Mutations in a minibinder against a Rhodococcus MaoC-like protein

An isoleucine on a β-strand, with threonines and serines nearby, marks this site on a MaoC-like domain-containing protein from Rhodococcus. The binder was a helical design of 86 residues. All structures and outcomes described here were computed by a structure prediction model, not measured, and real binding may differ.

Target sequence: MNHAAPGDGQLRYAEDLVVGDEYDLGEYLVTAEEIMSFADHWDPLHIHTDVALAEASHFGTIIASGVHTLAVFQRLAVNRVFGNWHVVAGGALREVQFRAPVRADTYLRGSFSITAIGNTHPHWGRVTTIGTLSSRDSQPVMTLQMEMYVRRRPPPNEHSAL

Starting binder: NSKKSLMKKAFDALAAMYSDDLSDDEKEEYGKQFLRYFFEYFGLDEDELDEYLSMDKEDFKRKVKEFLKRFFVDPEEFVRQYKRKR

Co-folded model of the target and the binder:
Amino acid sequence: MNHAAPGDGQLRYAEDLVVGDEYDLGEYLVTAEEIMSFADHWDPLHIHTDVALAEASHFGTIIASGVHTLAVFQRLAVNRVFGNWHVVAGGALREVQFRAPVRADTYLRGSFSITAIGNTHPHWGRVTTIGTLSSRDSQPVMTLQMEMYVRRRPPPNEHSAL
Amino acid sequence: NSKKSLMKKAFDALAAMYSDDLSDDEKEEYGKQFLRYFFEYFGLDEDELDEYLSMDKEDFKRKVKEFLKRFFVDPEEFVRQYKRKR
Repeated sequence: MNHAAPGDGQLRYAEDLVVGDEYDLGEYLVTAEEIMSFADHWDPLHIHTDVALAEASHFGTIIASGVHTLAVFQRLAVNRVFGNWHVVAGGALREVQFRAPVRADTYLRGSFSITAIGNTHPHWGRVTTIGTLSSRDSQPVMTLQMEMYVRRRPPPNEHSAL
Repeated sequence: NSKKSLMKKAFDALAAMYSDDLSDDEKEEYGKQFLRYFFEYFGLDEDELDEYLSMDKEDFKRKVKEFLKRFFVDPEEFVRQYKRKR
């Protein structure tokens, strides 16, 4: 009787992924407190950190940093999908577009689809995806392309590796 | 009324654009459907979409292929793999 090793049967290799598959990443609530806390550390523009100044701005309220929305997408993707893949490394973020402002107390839903799986290396595949974050009113707030590397299934004569 | 996601509809239309079983006019219509779904999914500029939709057949065909390269490493390979698994 074979014992399960870490990652066998639980984690997907590049060969297990299917071009065209779409992944629903679920929702994440972005609160005013989180918006200001993230921006205080990473993007301290006053429209993200100062309620009075943001209310006086063209936006009329605090809005999330664009970088924060990218982090939300990554969190959703890791928690729902990439955590179940044999991810080796990130490769690139391309065509990252911030399409609409994100106000406090907004639910953001993530989605992505696989558009390519390249097999130019014996140990990993290059996986390319296209994806979005959208608010509940169906408008995309952020869109991107993401390239990453996922381990290929080891040959039969090779010892298992992480 | 649709039960398919916008991206699924876009991928199906893209696959139809490359079908050997369809006339050139049918392929062009699926190319326009692809752009409508894809533009809606990504929130792209409606004026840009209108430019594509107003092109003659030869310009449209060329421009759609250029557009696809912004989002797909190899659109023909994507379609081949998409059809095989679907």

At the start, binder residues M7, F11, F38 and F42 gathered around that isoleucine, target I130. The binder's fifth helix laid F78, Q81, Y82 and K85 along target V18, V19 and G20. Every mutation below was in the binder, and each variant was made from and compared with the running best.

Changing K to R at position 85 was predicted to be neutral and was not kept. The arginine still lay against target V18, adding a hydrogen bond to the V19 backbone and a salt bridge with D21. These extra contacts brought no evident advantage.

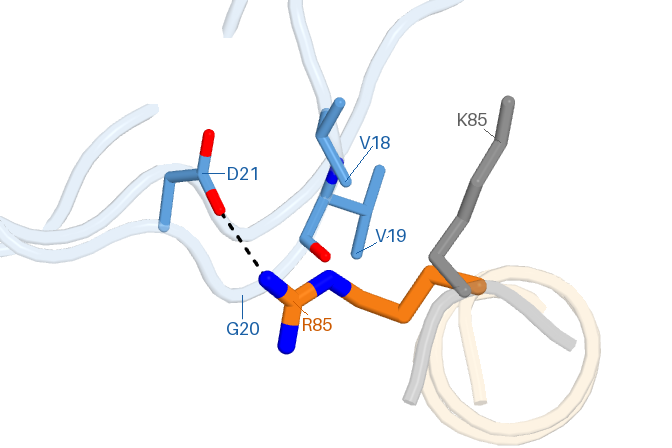
K to R at position 85, with the old side chain in gray, the new one in orange and target V18, V19, G20 and D21 in blue. These views use one predicted model apiece and draw its polar contacts as dashes; the text follows the consensus of the predictions, so the two can differ.

A variant with D to S at position 45 and V to D at position 73 ranked far worse. Of these loop residues, D45 had made no lasting contact and V73 had grazed target T128. The variant could not be placed reliably. A carboxylate at the interface may have been costly, but neither mutation was tested alone.

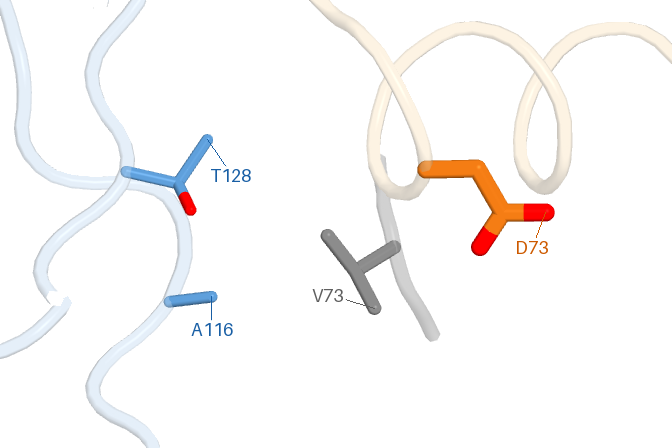
V to D at position 73, overlaid on the earlier design's pose, with target A116 and T128.

With V to I at position 73, the modelled interface improved. Isoleucine, one carbon larger and still β-branched, reached target T115 and I130, probably filling space that valine had left open. Nearby, binder F72 moved from target T115 to R94 and Q145, and binder R70 lost its backbone hydrogen bond to Q145. This variant became the running best.

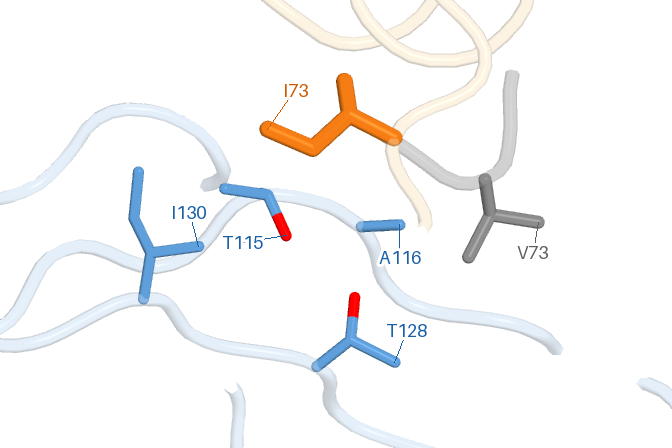
V to I at position 73, with target T115, A116, T128 and I130.

Combining F to Y at position 72 with Q to V at position 81 gave a much poorer predicted binder. F72 had rested against target R94, E95 and Q145, while Q81 had touched V19 and hydrogen-bonded to the I117 backbone. A valine side chain cannot make that bond, but without a dependable model of the complex, the damage could not be assigned to either mutation.

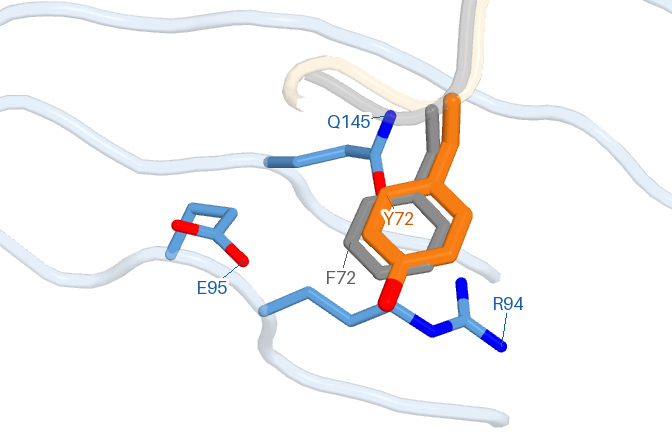
F to Y at position 72, with target R94, E95 and Q145.

The mutation of F to N at position 42 was predicted to be strongly deleterious. This second-helix ring had covered target I130 and T143, and no clear binding mode remained without it. A small polar amide presumably could not replace its broad nonpolar surface.

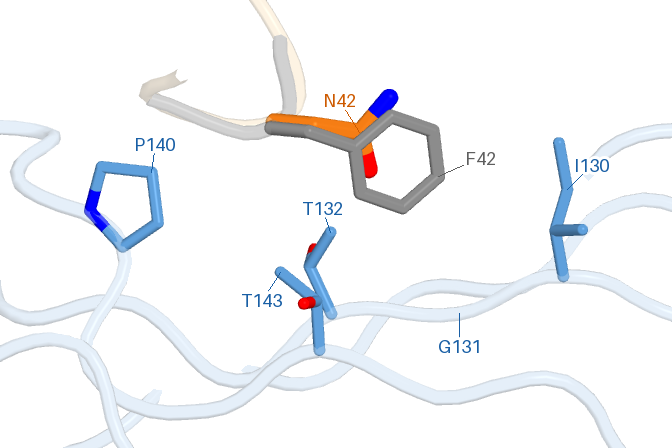
F to N at position 42, overlaid on the earlier design's pose, with target I130, T132 and T143.

When F to W at position 11, I to Y at position 73 and Q to F at position 81 were made together, the modelled interface deteriorated sharply. F11, in the first helix, had fitted against target G20, S113, T115 and I130, sharing the latter two with binder I73. All three replacements were bulkier, so crowding may explain why the binder found no convincing position.

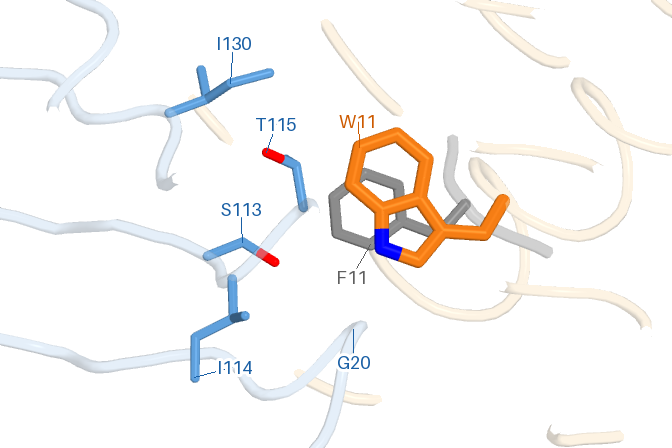
F to W at position 11, with target G20, S113, T115 and I130.

Pairing S to H at position 5 with I to L at position 73 produced a variant that ranked worse. Histidine lost the serine's hydrogen bond to target E22, and leucine met T128 instead of T115 and I130. The binder shifted, its F72 returning to target T115 and its F42 losing a backbone hydrogen bond to R99. Leucine's different branching may have fitted less well, although the serine's loss could also have mattered.

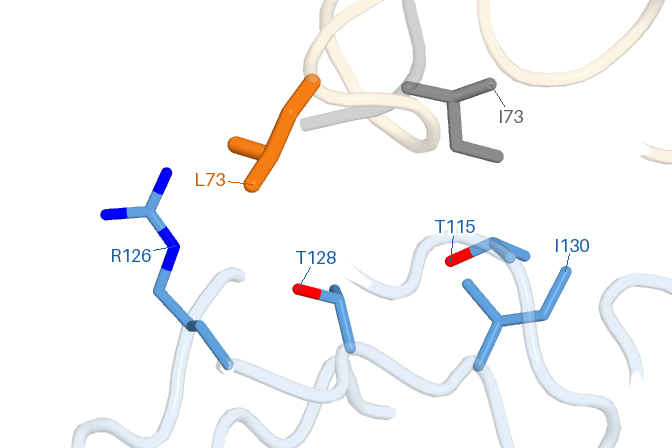
I to L at position 73, with target T115, R126, T128 and I130.

On its own, F to R at position 11 made a far poorer predicted binder, with no reliable placement on the target. The flat ring had lain over target G20 and I130, where a flexible, charged side chain would probably be costly to bury.

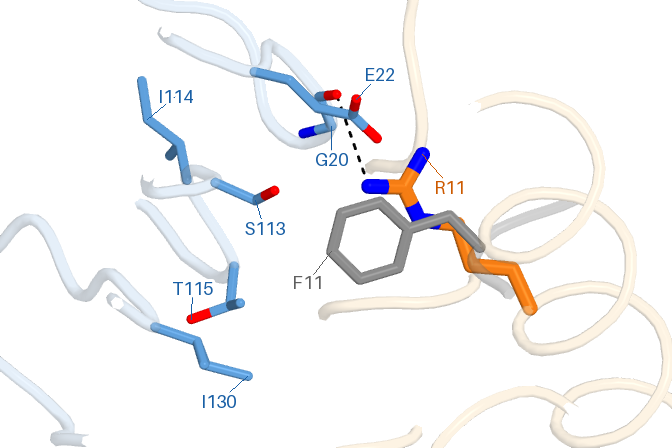
F to R at position 11, with target G20, E22, S113, T115 and I130.

Together, K to A at position 8 and E to V at position 77 were predicted to be deleterious. Alanine gave up a faint contact between the first helix and target E22, while valine, in the fifth helix, brushed A116 as glutamate had. These small differences did not explain the result.

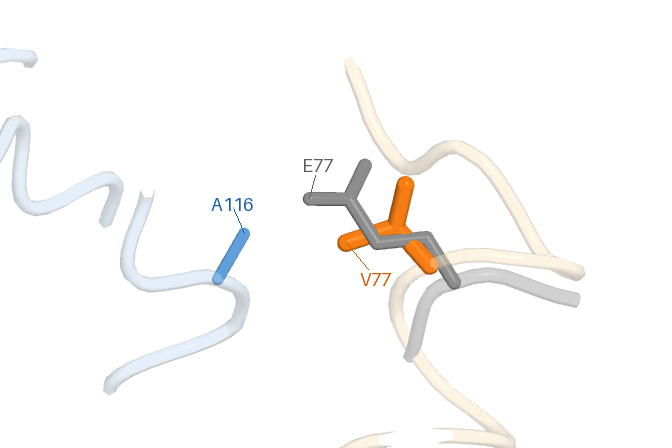
E to V at position 77, with target A116.

The variant carrying F to Q at position 11 ranked far worse, and its position on the target was uncertain. Because glutamine is uncharged, charge alone was unlikely to explain the earlier arginine result. Both pointed to a need for phenylalanine's flat, nonpolar face.

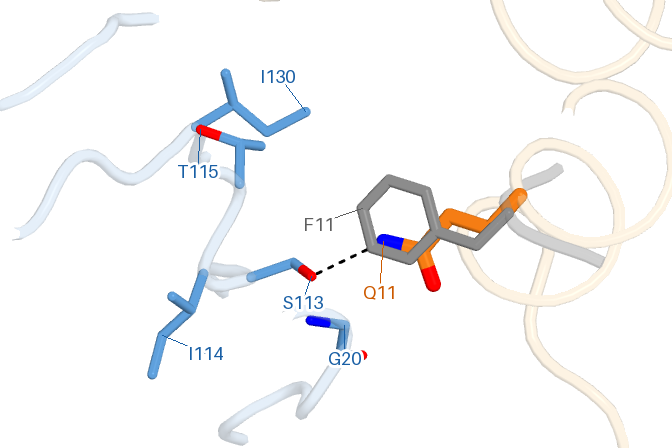
F to Q at position 11, with target G20, S113, T115 and I130.

With F to N at position 42 now accompanied by E to D at position 77, the modelled interface again deteriorated severely, leaving no well-defined complex. E77 had only skimmed target A116, and the asparagine alone had already been enough to produce such an outcome.

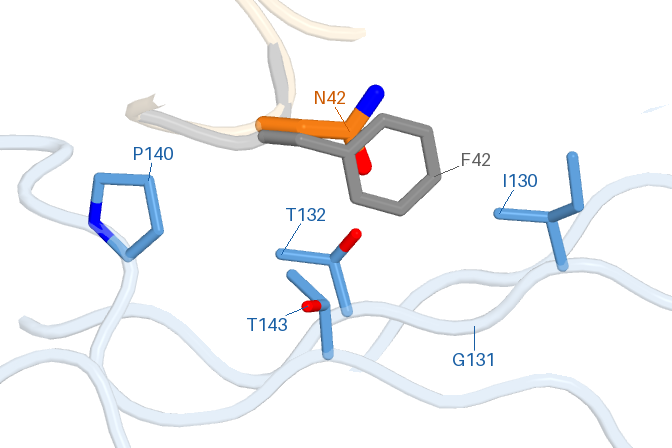
F to N at position 42, with target I130, G131, T132, P140 and T143.

A variant combining Y to A at position 41, F to T at position 42 and L to E at position 44 was a poorer predicted binder. Alanine lost the tyrosine's hydrogen bond to target S111 and most of its contact with T132. Threonine kept the backbone hydrogen bond to target R99 but no longer covered I130 or T143, and binder M7 also left I130. The new loop glutamate formed a salt bridge with R99, which apparently did not compensate for the missing rings.

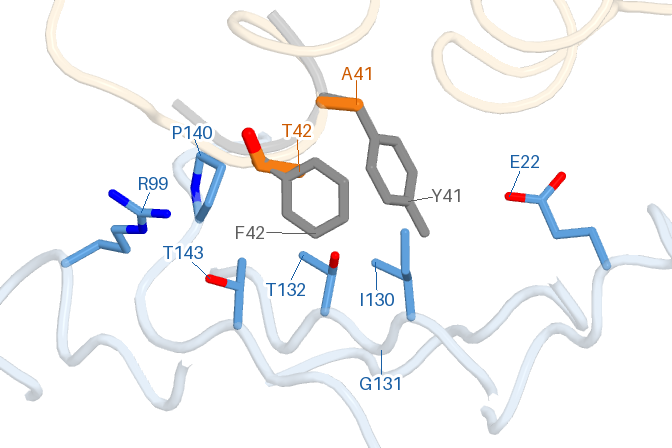
F to T at position 42 and Y to A at position 41, with target R99, I130, T132, P140 and T143.

The combination of K to R at position 8, F to N at position 71 and R to K at position 84 ranked far worse and yielded no trustworthy pose. K8 had lightly touched target E22, F71 had grazed I130 and Q145, and R84 had no persistent partner. Replacing F71 in the fourth helix was the least conservative change and might have disturbed the binder's own packing, but the contacts left the cause open.

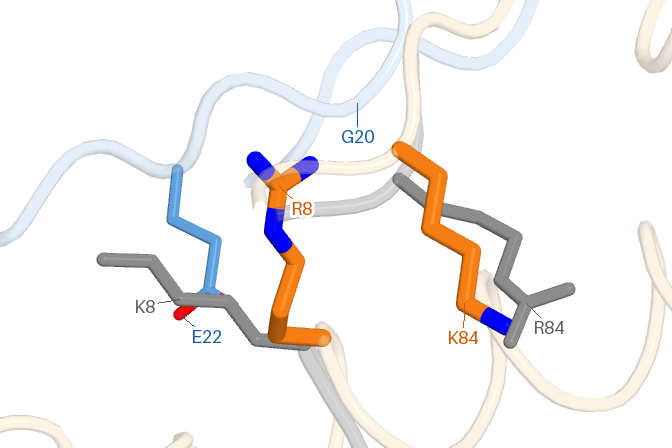
K to R at position 8 and R to K at position 84, with target G20 and E22.

Introducing Y to K at position 41, D to E at position 59 and F to G at position 72 gave a better predicted binder. Lysine stayed against target T132 and formed a salt bridge with E22, suiting a spot with both nonpolar surface and negative charge. Binder M7 moved from target I130 to E22. Position 59 remained without a steady contact, and glycine kept only a slight touch on Q145, so the ring at 72 was dispensable here. The salt bridge was a plausible contributor, though not isolated. All three mutations entered the running best.

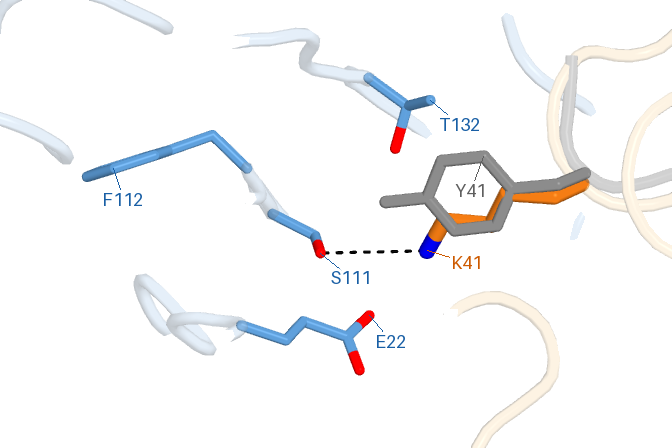
Y to K at position 41, with target E22, S111, F112 and T132.

Jointly, R to S at position 70 and Q to E at position 81 were predicted to be beneficial, and both were carried forward. Where arginine had only brushed target E95 and Q145, serine made a backbone hydrogen bond to Q145. Glutamate stayed on target V19 but lost the bond to the I117 backbone. Binder F78 gained contact with target G20, and binder R86 gained a hydrogen bond to the V19 backbone and a salt bridge with D21. The binder's C-terminal end may thus have been seated better.

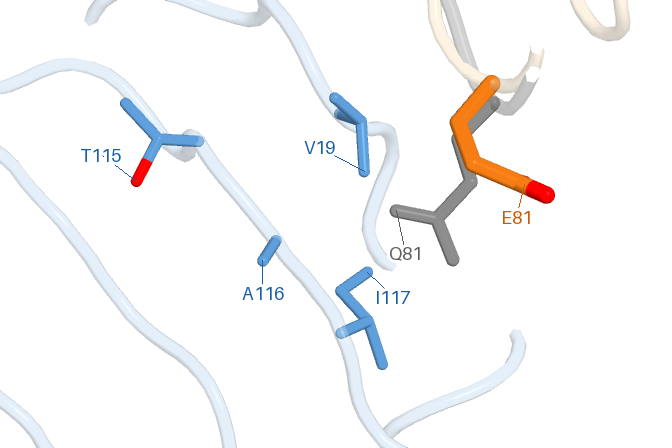
Q to E at position 81, with target V19, T115, A116 and I117.

After K to S at position 8, F to Y at position 71 and E to Q at position 81, the modelled interface deteriorated. Positions 8 and 71 still made only marginal contacts. Glutamine recovered its bond to the target I117 backbone, but the contacts just gained by binder F78 and R86 disappeared. This reversal suggested that E81 supported them, although other mutations accompanied it in both directions.

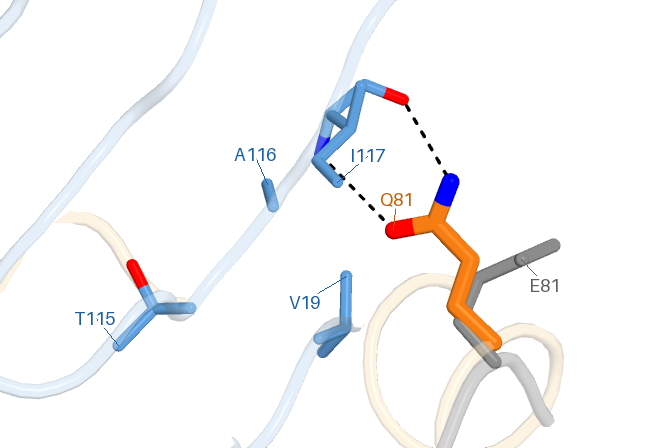
E to Q at position 81, with target V19, T115, A116 and I117.

The best design overall ranked far better than the start and had a confidently predicted interface. It carried Y to K at position 41, D to E at position 59, R to S at position 70, F to G at position 72, V to I at position 73 and Q to E at position 81.

Final binder: NSKKSLMKKAFDALAAMYSDDLSDDEKEEYGKQFLRYFFEKFGLDEDELDEYLSMDKEEFKRKVKEFLKSFGIDPEEFVREYKRKR

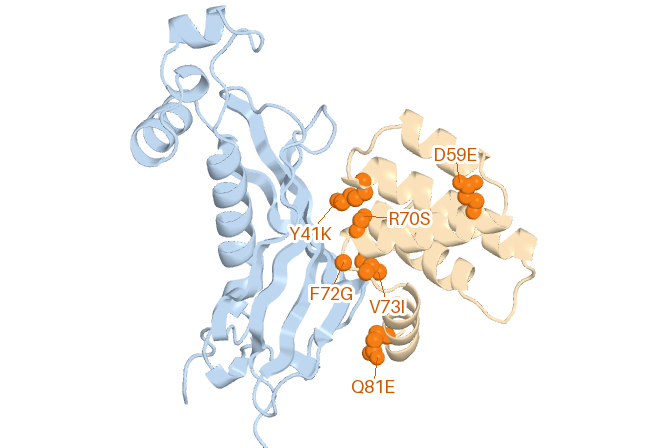
The final complex, with the target in pale blue, the binder in pale orange and side chains that differ from the start as orange spheres.

The predictions favored nonpolar cover over target I130 and its surroundings, supplied by binder phenylalanines at 11, 38 and 42 and an isoleucine at 73 reaching target T115. Binder F78 and Y82 extended this cover to target G20, though they, like F38, were never varied. At the rim, the favored combinations had lysine at 41 facing target E22, serine at 70 with its backbone bonded to Q145, and glutamate at 81 against V19, with binder R86 reaching target D21. The predictions argued most clearly against polar replacements at 11 and 42. On the weaker evidence of combined mutations, they also disfavored aspartate, leucine or tyrosine at 73, asparagine at 71, and added bulk at several interface positions at once.